The target is a hemin receptor from Azospirillaceae, possibly a single domain of it: MMSPKNIEMVTVSFGRLALSKAKVADDFYNRLFEIDPSLRKLFKSDMKAQGEKLMMTMSIAVSNLKNPNAIRNTVVNLGKRHVTYGVTKKDYQTVAQALLFAIEKNLGDAFTPEIKTAWVEMYTVVAGMMQEAA

The starting design is a 73-residue minibinder: DDDDEEIEEEFEELMEELDDIIDDALESIDFDEYDDFEDLPSDPSSSAKLILAFAAWLQKELLKFAYSRKLNR

A model of the two together, with the target as the first chain:
Amino acid sequence: MMSPKNIEMVTVSFGRLALSKAKVADDFYNRLFEIDPSLRKLFKSDMKAQGEKLMMTMSIAVSNLKNPNAIRNTVVNLGKRHVTYGVTKKDYQTVAQALLFAIEKNLGDAFTPEIKTAWVEMYTVVAGMMQEAA
Amino acid sequence: DDDDEEIEEEFEELMEELDDIIDDALESIDFDEYDDFEDLPSDPSSSAKLILAFAAWLQKELLKFAYSRKLNR
């Protein structure tokens, strides 16, 4: 469960990120491919559409951070499937690194330790439930 | 290779299931009705489906790591 302070910090900072949605998405995927170049072949199709889906689903999630417990069982069940398929804790860390990189790059001086902590908490709420099922 | 076909089929089934979750959530929202993301629906009955869409997106990205490793084995 996120603190109200961290929810507000994610919400406000995401408002700034939303002014440059395409760049945020590009920075995320470019960093992801920098960390693991073998992924590039799995993302060859319409990267613009994929980036738009990232930003739309993230905007929905940020708007709903006050109510994360309602979906716990469903999120845990999603996590169980990727354990069977071979998703690792390192994979979760790599996605987190790429996401935080994109946020930092696009917030610049506004990317404070407090903002970073708030975004890590948001990611941990969702990814933590999936990893607990592992 | 039969093992490779099973891995590819399983991956595609998981990706399709996750796409369905995301699409259902996105179809439930008329983004044109809202000027800012803060105005998007956030009542408790809506929140479960909507947060699940981001979780499904995250799952799709994570599965690509695992699939990439299986292709390179």

The site is mostly helical. The binder's second helix lies along a largely hydrophobic stretch that includes target M58, V95, M122, Y123, V126 and M130. Its first helix meets target K53, R81 and Y85, while the connecting loop reaches target F14, I60, N64 and N67.

All structures and outcomes here are computed, and none is measured. Each mutant is made from and compared with the baseline, the best design so far.

## Mutant 1: I29->E

The change is I29->E, in the binder's loop, and the predicted hold on the target is looser. Isoleucine rests against target I60, whereas the glutamate mutant cannot be placed reliably on the target. A charged group probably makes a poor partner for this nonpolar spot. The starting design remains the baseline.

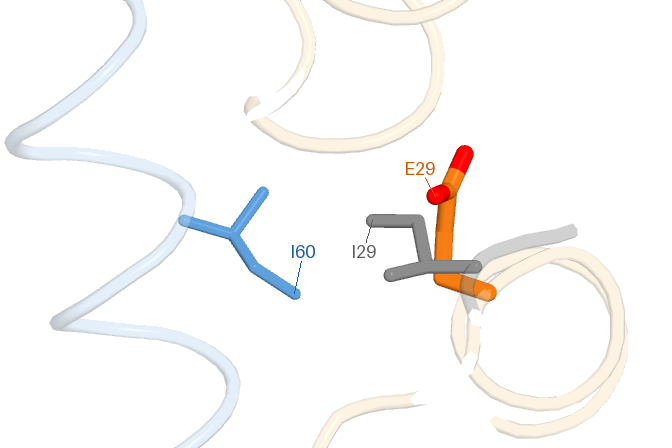
Binder I29->E beside target I60, with the old side chain in gray, the new one in orange and target residues in blue. Only one of the repeated predictions is pictured each time, with dashes for its possible hydrogen bonds; the text goes by what most predictions agree on, which may be fewer bonds.

## Mutant 2: R69->Y

Introduced near the end of the second helix, R69->Y compromises the predicted affinity. Arginine forms a salt bridge with target D91 and a hydrogen bond to the backbone of target G86. The mutant's binding geometry is uncertain, but tyrosine has no positive charge to offer the aspartate, which may account for the loss. The binder keeps R69.

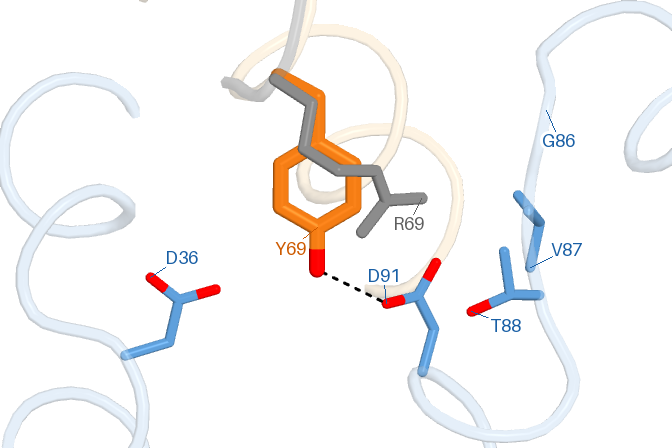
Binder R69->Y with target D36, G86, V87, T88 and D91.

## Mutant 3: F54->L

If F54->L is made in the second helix, the binder is expected to bind worse. The phenyl ring sits among target T57, M58, A61, M122 and V126. With leucine, no dependable arrangement of the complex emerges. Since leucine is also hydrophobic, the result suggests that size or ring shape matters in this pocket. The mutation is dropped.

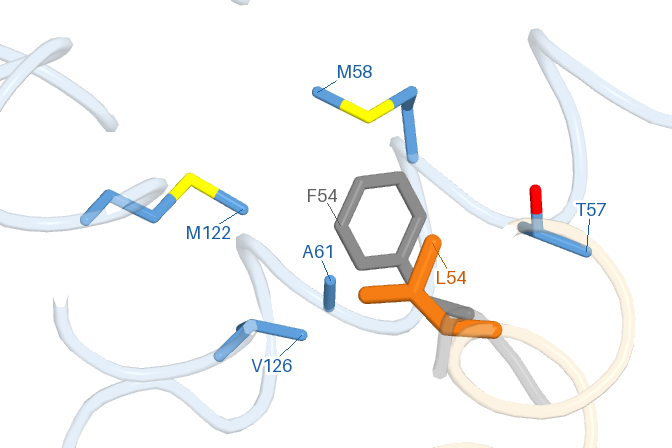
Binder F54->L among target T57, M58, A61, M122 and V126.

## Mutant 4: S42->D

Were the binder's loop to take on S42->D, predicted binding would be about the same. The backbone hydrogen bond to target N67 survives, and aspartate adds a salt bridge with target K66. Elsewhere, target L78 gains contact with binder L18 and loses it with binder L52. The new charge pair may only repay the cost of shedding water. The baseline stands.

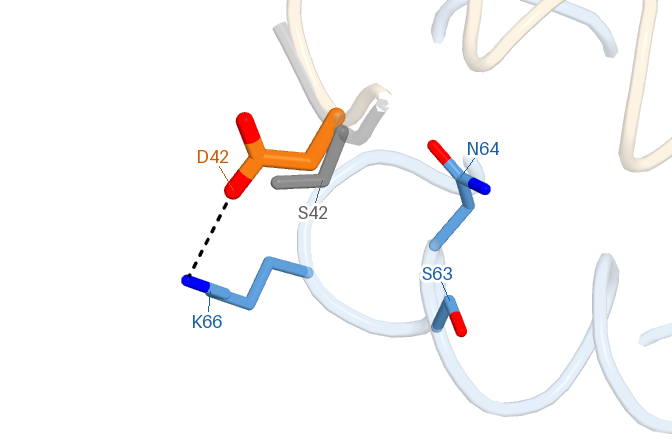
Binder S42->D near target S63, N64 and K66.

## Mutant 5: D23->L

The mutation is D23->L, in the first helix, and the modelled grip loosens. Aspartate pairs with target K53, while leucine finds no lasting partner. The binder's loop also loses contacts with target T11, S59 and N64. The salt bridge plausibly helps seat this side of the binder, so D23 stays.

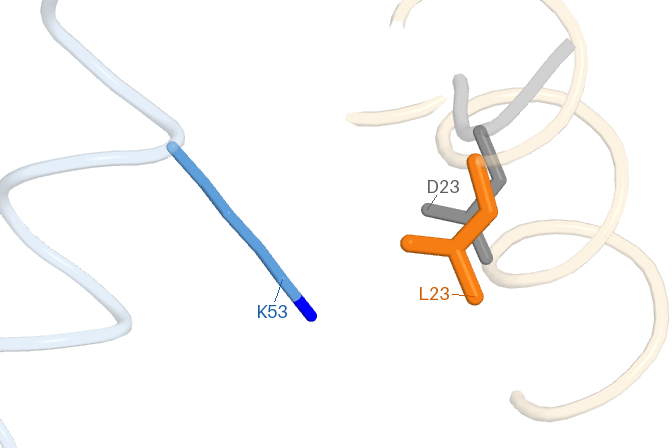
Binder D23->L next to target K53.

## Mutant 6: L58->W

Placed in the second helix, L58->W roughly conserves the computed affinity. Leucine touches target V95, Y123, A127 and M130; tryptophan keeps these and reaches target A96 and V126. Among other shifts, binder Q59 gains a hydrogen bond to target Y92. There seems to be room for a larger side chain, but the added contacts bring no clear benefit and the mutation is not kept.

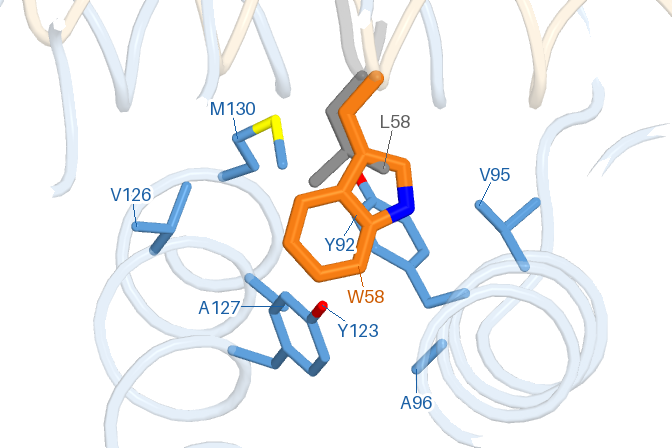
Binder L58->W among target V95, A96, Y123, V126, A127 and M130.

## Mutant 7: I7->E

If I7->E is made in the first helix, the binder is predicted to bind about equally well. Both side chains only graze target Y85, so the position is probably too peripheral for the new charge to matter. The baseline is unchanged.

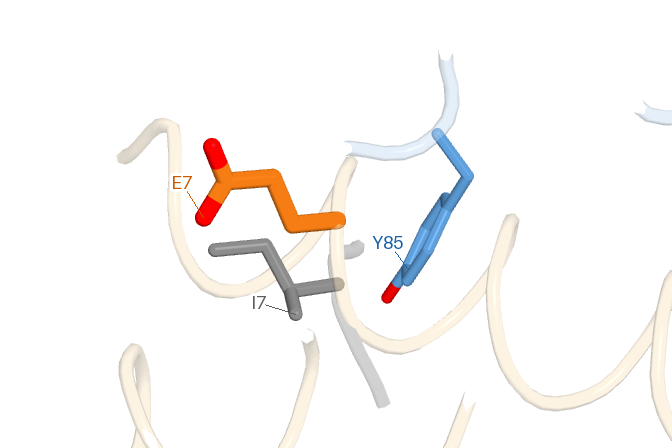
Binder I7->E near target Y85.

## Mutant 8: S47->G

With S47->G early in the second helix, the expected result is little change in binding. Serine hydrogen-bonds to target N64 and N67, and glycine merely brushes N64. Binder L26 gains contact with target T57, while binder F54 loses target M122. The serine's bonds appear dispensable, perhaps because water can replace them. With no gain, the baseline stays.

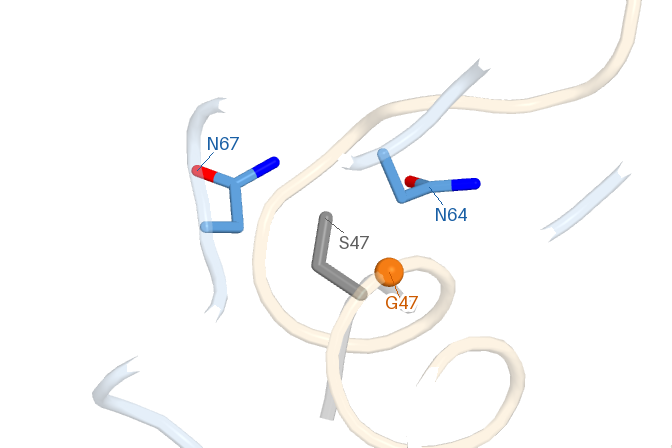
Binder S47->G with target N64 and N67.

## Mutant 9: F54->R

The change is F54->R, in the second helix, and the predicted hold is far looser. Phenylalanine occupies the pocket lined by target M58, A61, M122 and V126, whereas the arginine mutant has no trustworthy placement. Burying a charge among these nonpolar side chains is likely to be costly. The binder retains F54.

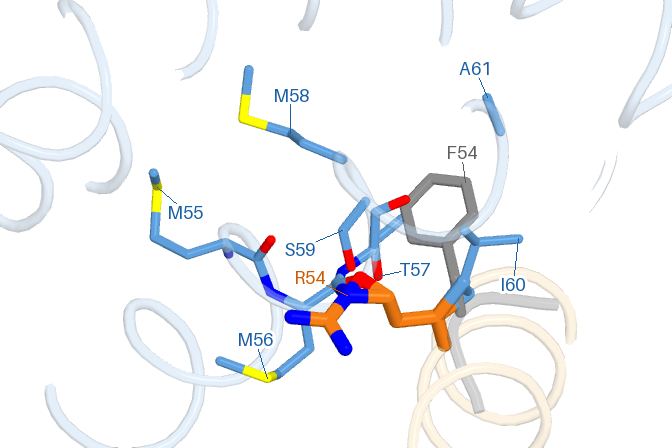
Binder F54->R alongside the target stretch from M55 to A61.

## Mutant 10: F65->W

Introduced late in the second helix, F65->W lowers the modelled affinity. Phenylalanine nestles among target L32, L39, D91, T94 and V95. The mutant complex is too uncertain for its contacts to be read, though the larger indole may simply not fit. The mutation is set aside.

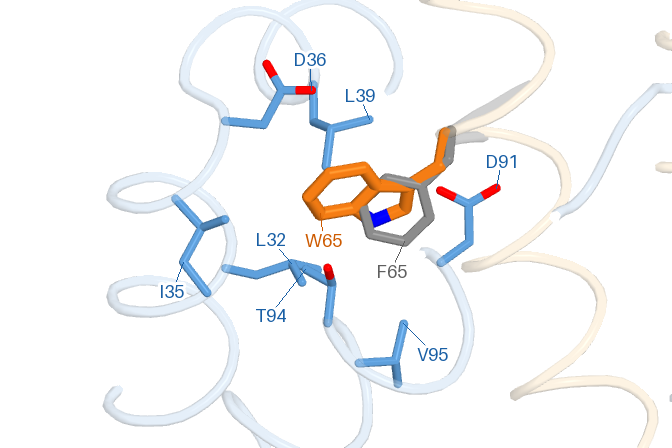
Binder F65->W among target L32, I35, D36, L39, D91, T94 and V95.

## Mutant 11: L62->R

If L62->R is made in the second helix, the binder is predicted to bind far better. Leucine contacts target V87, D91 and Y92. Arginine lies against target D91, Y92 and V95 and hydrogen-bonds to target Y123. Other packing shifts too: binder L26, I51 and L52 gain target T57, V126 and V75, respectively, while binder W57 and L58 lose some contacts.

Arginine's long stem may preserve packing while its tip reaches a polar partner. The nearby negative charge of target D91 could help, although no salt bridge to the new arginine is seen. This mutant becomes the baseline.

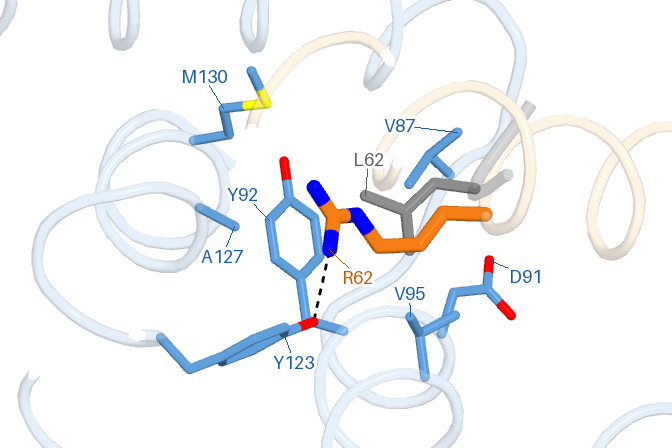
Binder L62->R with target V87, D91, Y92, V95 and Y123.

## Mutant 12: F54->G

Were the new baseline to take on F54->G, the result would be a large loss of predicted binding. Glycine only skims target T57 and A61, giving up the ring's contacts with target M58, M122 and V126. Binder L26, F37 and L40 lose contacts as well. An emptied pocket is the likely cause, and the mutation is discarded.

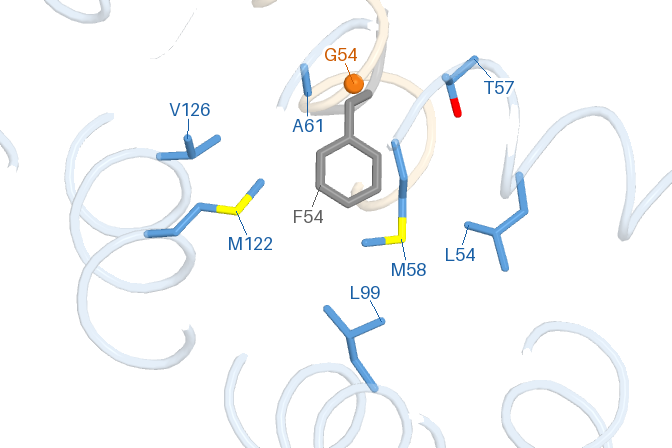
Binder F54->G among target T57, M58, A61, M122 and V126.

## Mutant 13: F54->W

The mutation is F54->W, and the computed hold is neither clearly tighter nor looser. Tryptophan keeps all of phenylalanine's partners and adds target L99 and Y123. Taken with leucine, arginine and glycine, this suggests that the pocket prefers a large aromatic side chain and that either ring will serve. The baseline keeps F54.

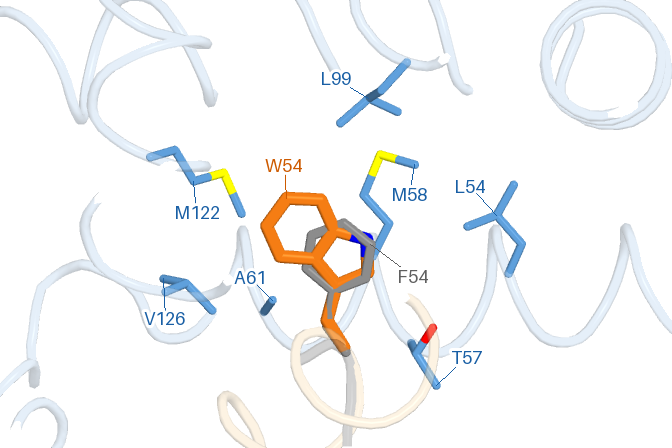
Binder F54->W among target T57, M58, A61, L99, M122 and V126.

## Mutant 14: P44->V

Introduced into the loop, P44->V sharply reduces the predicted affinity. Proline leans on target N67, while valine makes no persistent contact; binder I22 picks up target K53. These small changes hardly explain so large a loss. Proline's restricted backbone may help shape the loop ahead of the second helix. The binder keeps P44.

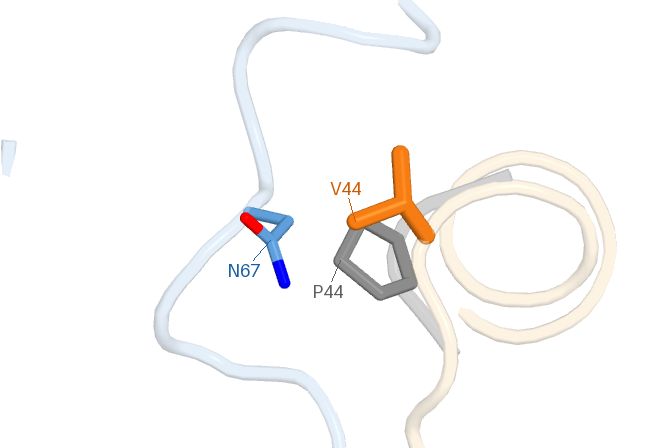
Binder P44->V beside target N67.

## Mutant 15: L50->V

If L50->V is made in the second helix, the binder is expected to bind less well. Both residues contact target I60 and N64, but the mutant loses the backbone hydrogen bond between binder S42 and target N67. Valine is shorter and less comfortable in a helix, and either property could unsettle the adjoining loop. The baseline stands.

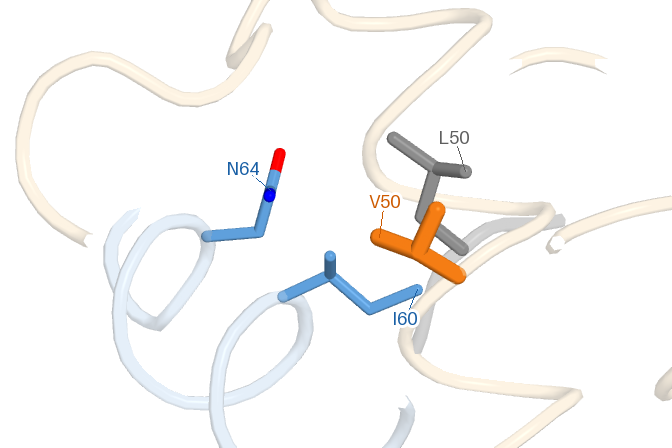
Binder L50->V with target I60 and N64.

## Mutant 16: F37->D

Were the loop to carry F37->D, modelled binding would weaken. Phenylalanine covers target T11, F14, G15 and V62, and a backbone hydrogen bond links it to target S63. Aspartate holds none of these, and binder F31 also comes away from target M56 and I60. The ring seems to anchor the surrounding loop, and it is retained.

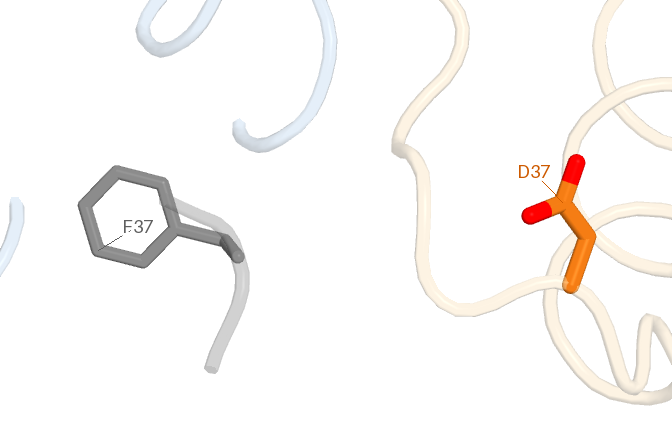
Binder F37->D, with the old binder overlaid on the new pose and no target residue near enough to draw.

## Mutant 17: S68->N

The change is S68->N, near the end of the second helix, and the predicted grip is much the same. Asparagine preserves serine's hydrogen bond to target S38, so either small polar residue appears adequate. A distant salt bridge forms between binder E13 and target R81 without a clear payoff. The mutation is not carried forward.

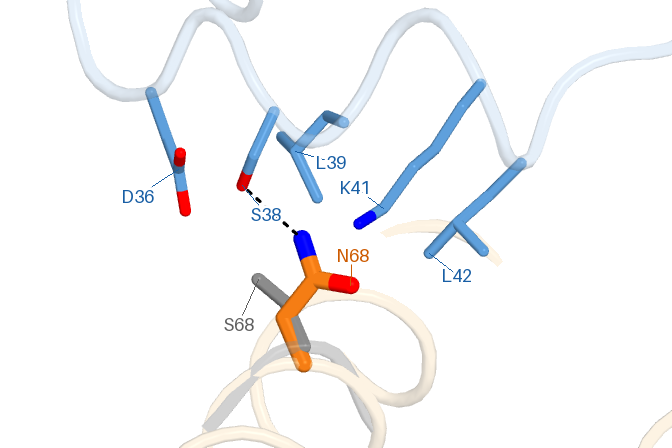
Binder S68->N near target D36, S38, L39, K41 and L42.

## Mutant 18: L26->N

Placed in the first helix, L26->N severely compromises the computed affinity. Leucine sits against target M56 and T57, whereas asparagine makes only glancing contact with target K53 and M56. Binder F37 also loses its links to target T11, G15 and S63. A polar side chain here may disturb the hydrophobic packing that positions the loop. The binder keeps L26.

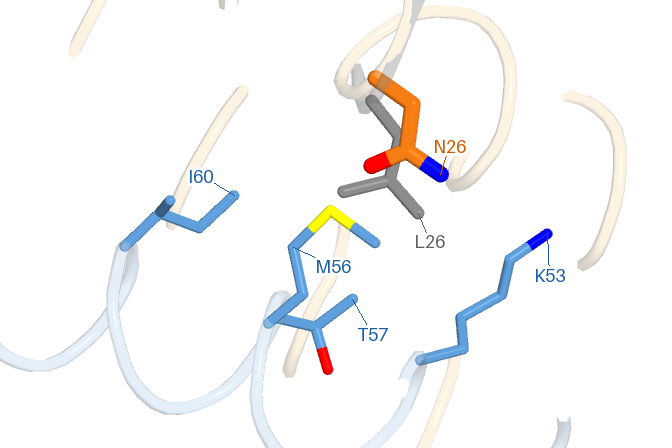
Binder L26->N with target K53, M56, T57 and I60.

## Mutant 19: L52->A

If L52->A is made in the second helix, the binder is predicted to bind better. Leucine presses against target T74 and V75, while alanine lightly touches target T74 and M129. Binder L26 also loses its packing with target M56 and T57. The contacts do not explain the gain, though a smaller side chain might let the helix settle more comfortably. This mutant becomes the baseline.

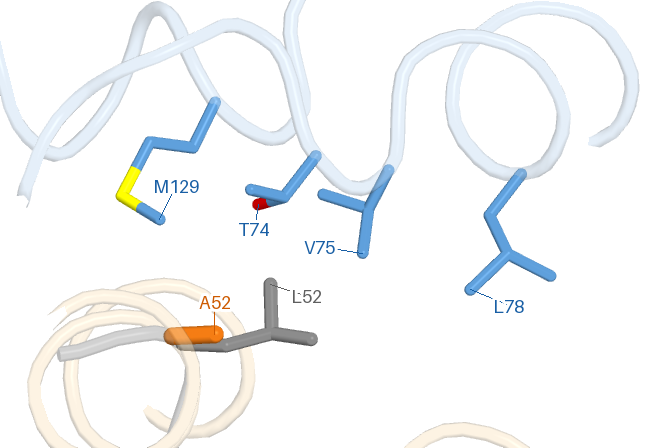
Binder L52->A with target T74, V75, L78 and M129.

## The final design

The best design carries L62->R and L52->A. It is predicted to bind far better than the starting design, and its interface is modelled with confidence.

Its sequence is: DDDDEEIEEEFEELMEELDDIIDDALESIDFDEYDDFEDLPSDPSSSAKLIAAFAAWLQKERLKFAYSRKLNR

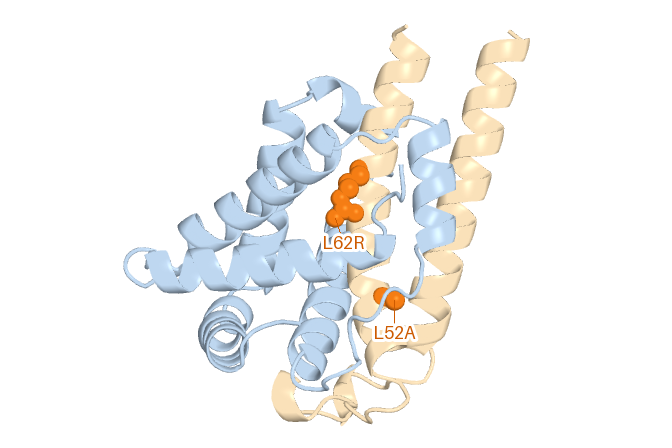
The whole final complex, with the target in pale blue, the binder in pale orange and the changed side chains, R62 and A52, as orange spheres.

## What this target wants

The predictions favor a second helix that carries most of the interface, with side chains matched to each pocket. Binder position 54 calls for a large aromatic, F or W, facing target M58, A61, M122 and V126. Phenylalanine is preferred to tryptophan at binder position 65, leucine to valine at 50, and alanine to leucine at 52. The largest predicted gain comes from arginine at 62, lying against target D91, Y92 and V95 and hydrogen-bonding to target Y123.

Around this core, the predictions favor keeping binder D23 opposite target K53 and binder R69 opposite target D91. They also favor the binder's hydrophobic L26, I29 and F37, and its loop proline P44. Binder L26 is sensitive to mutation when tested, although its direct packing is absent from the final model.

The changes to avoid, by these predictions, are shrinking or charging binder position 54, enlarging 65, making 26, 29 or 37 polar, replacing the proline at 44, and breaking the salt bridges at 23 or 69. The mutations tried at binder positions 7, 42, 47, 58 and 68 make little difference, even where they add contacts, so more contact alone is no guide to better predicted binding.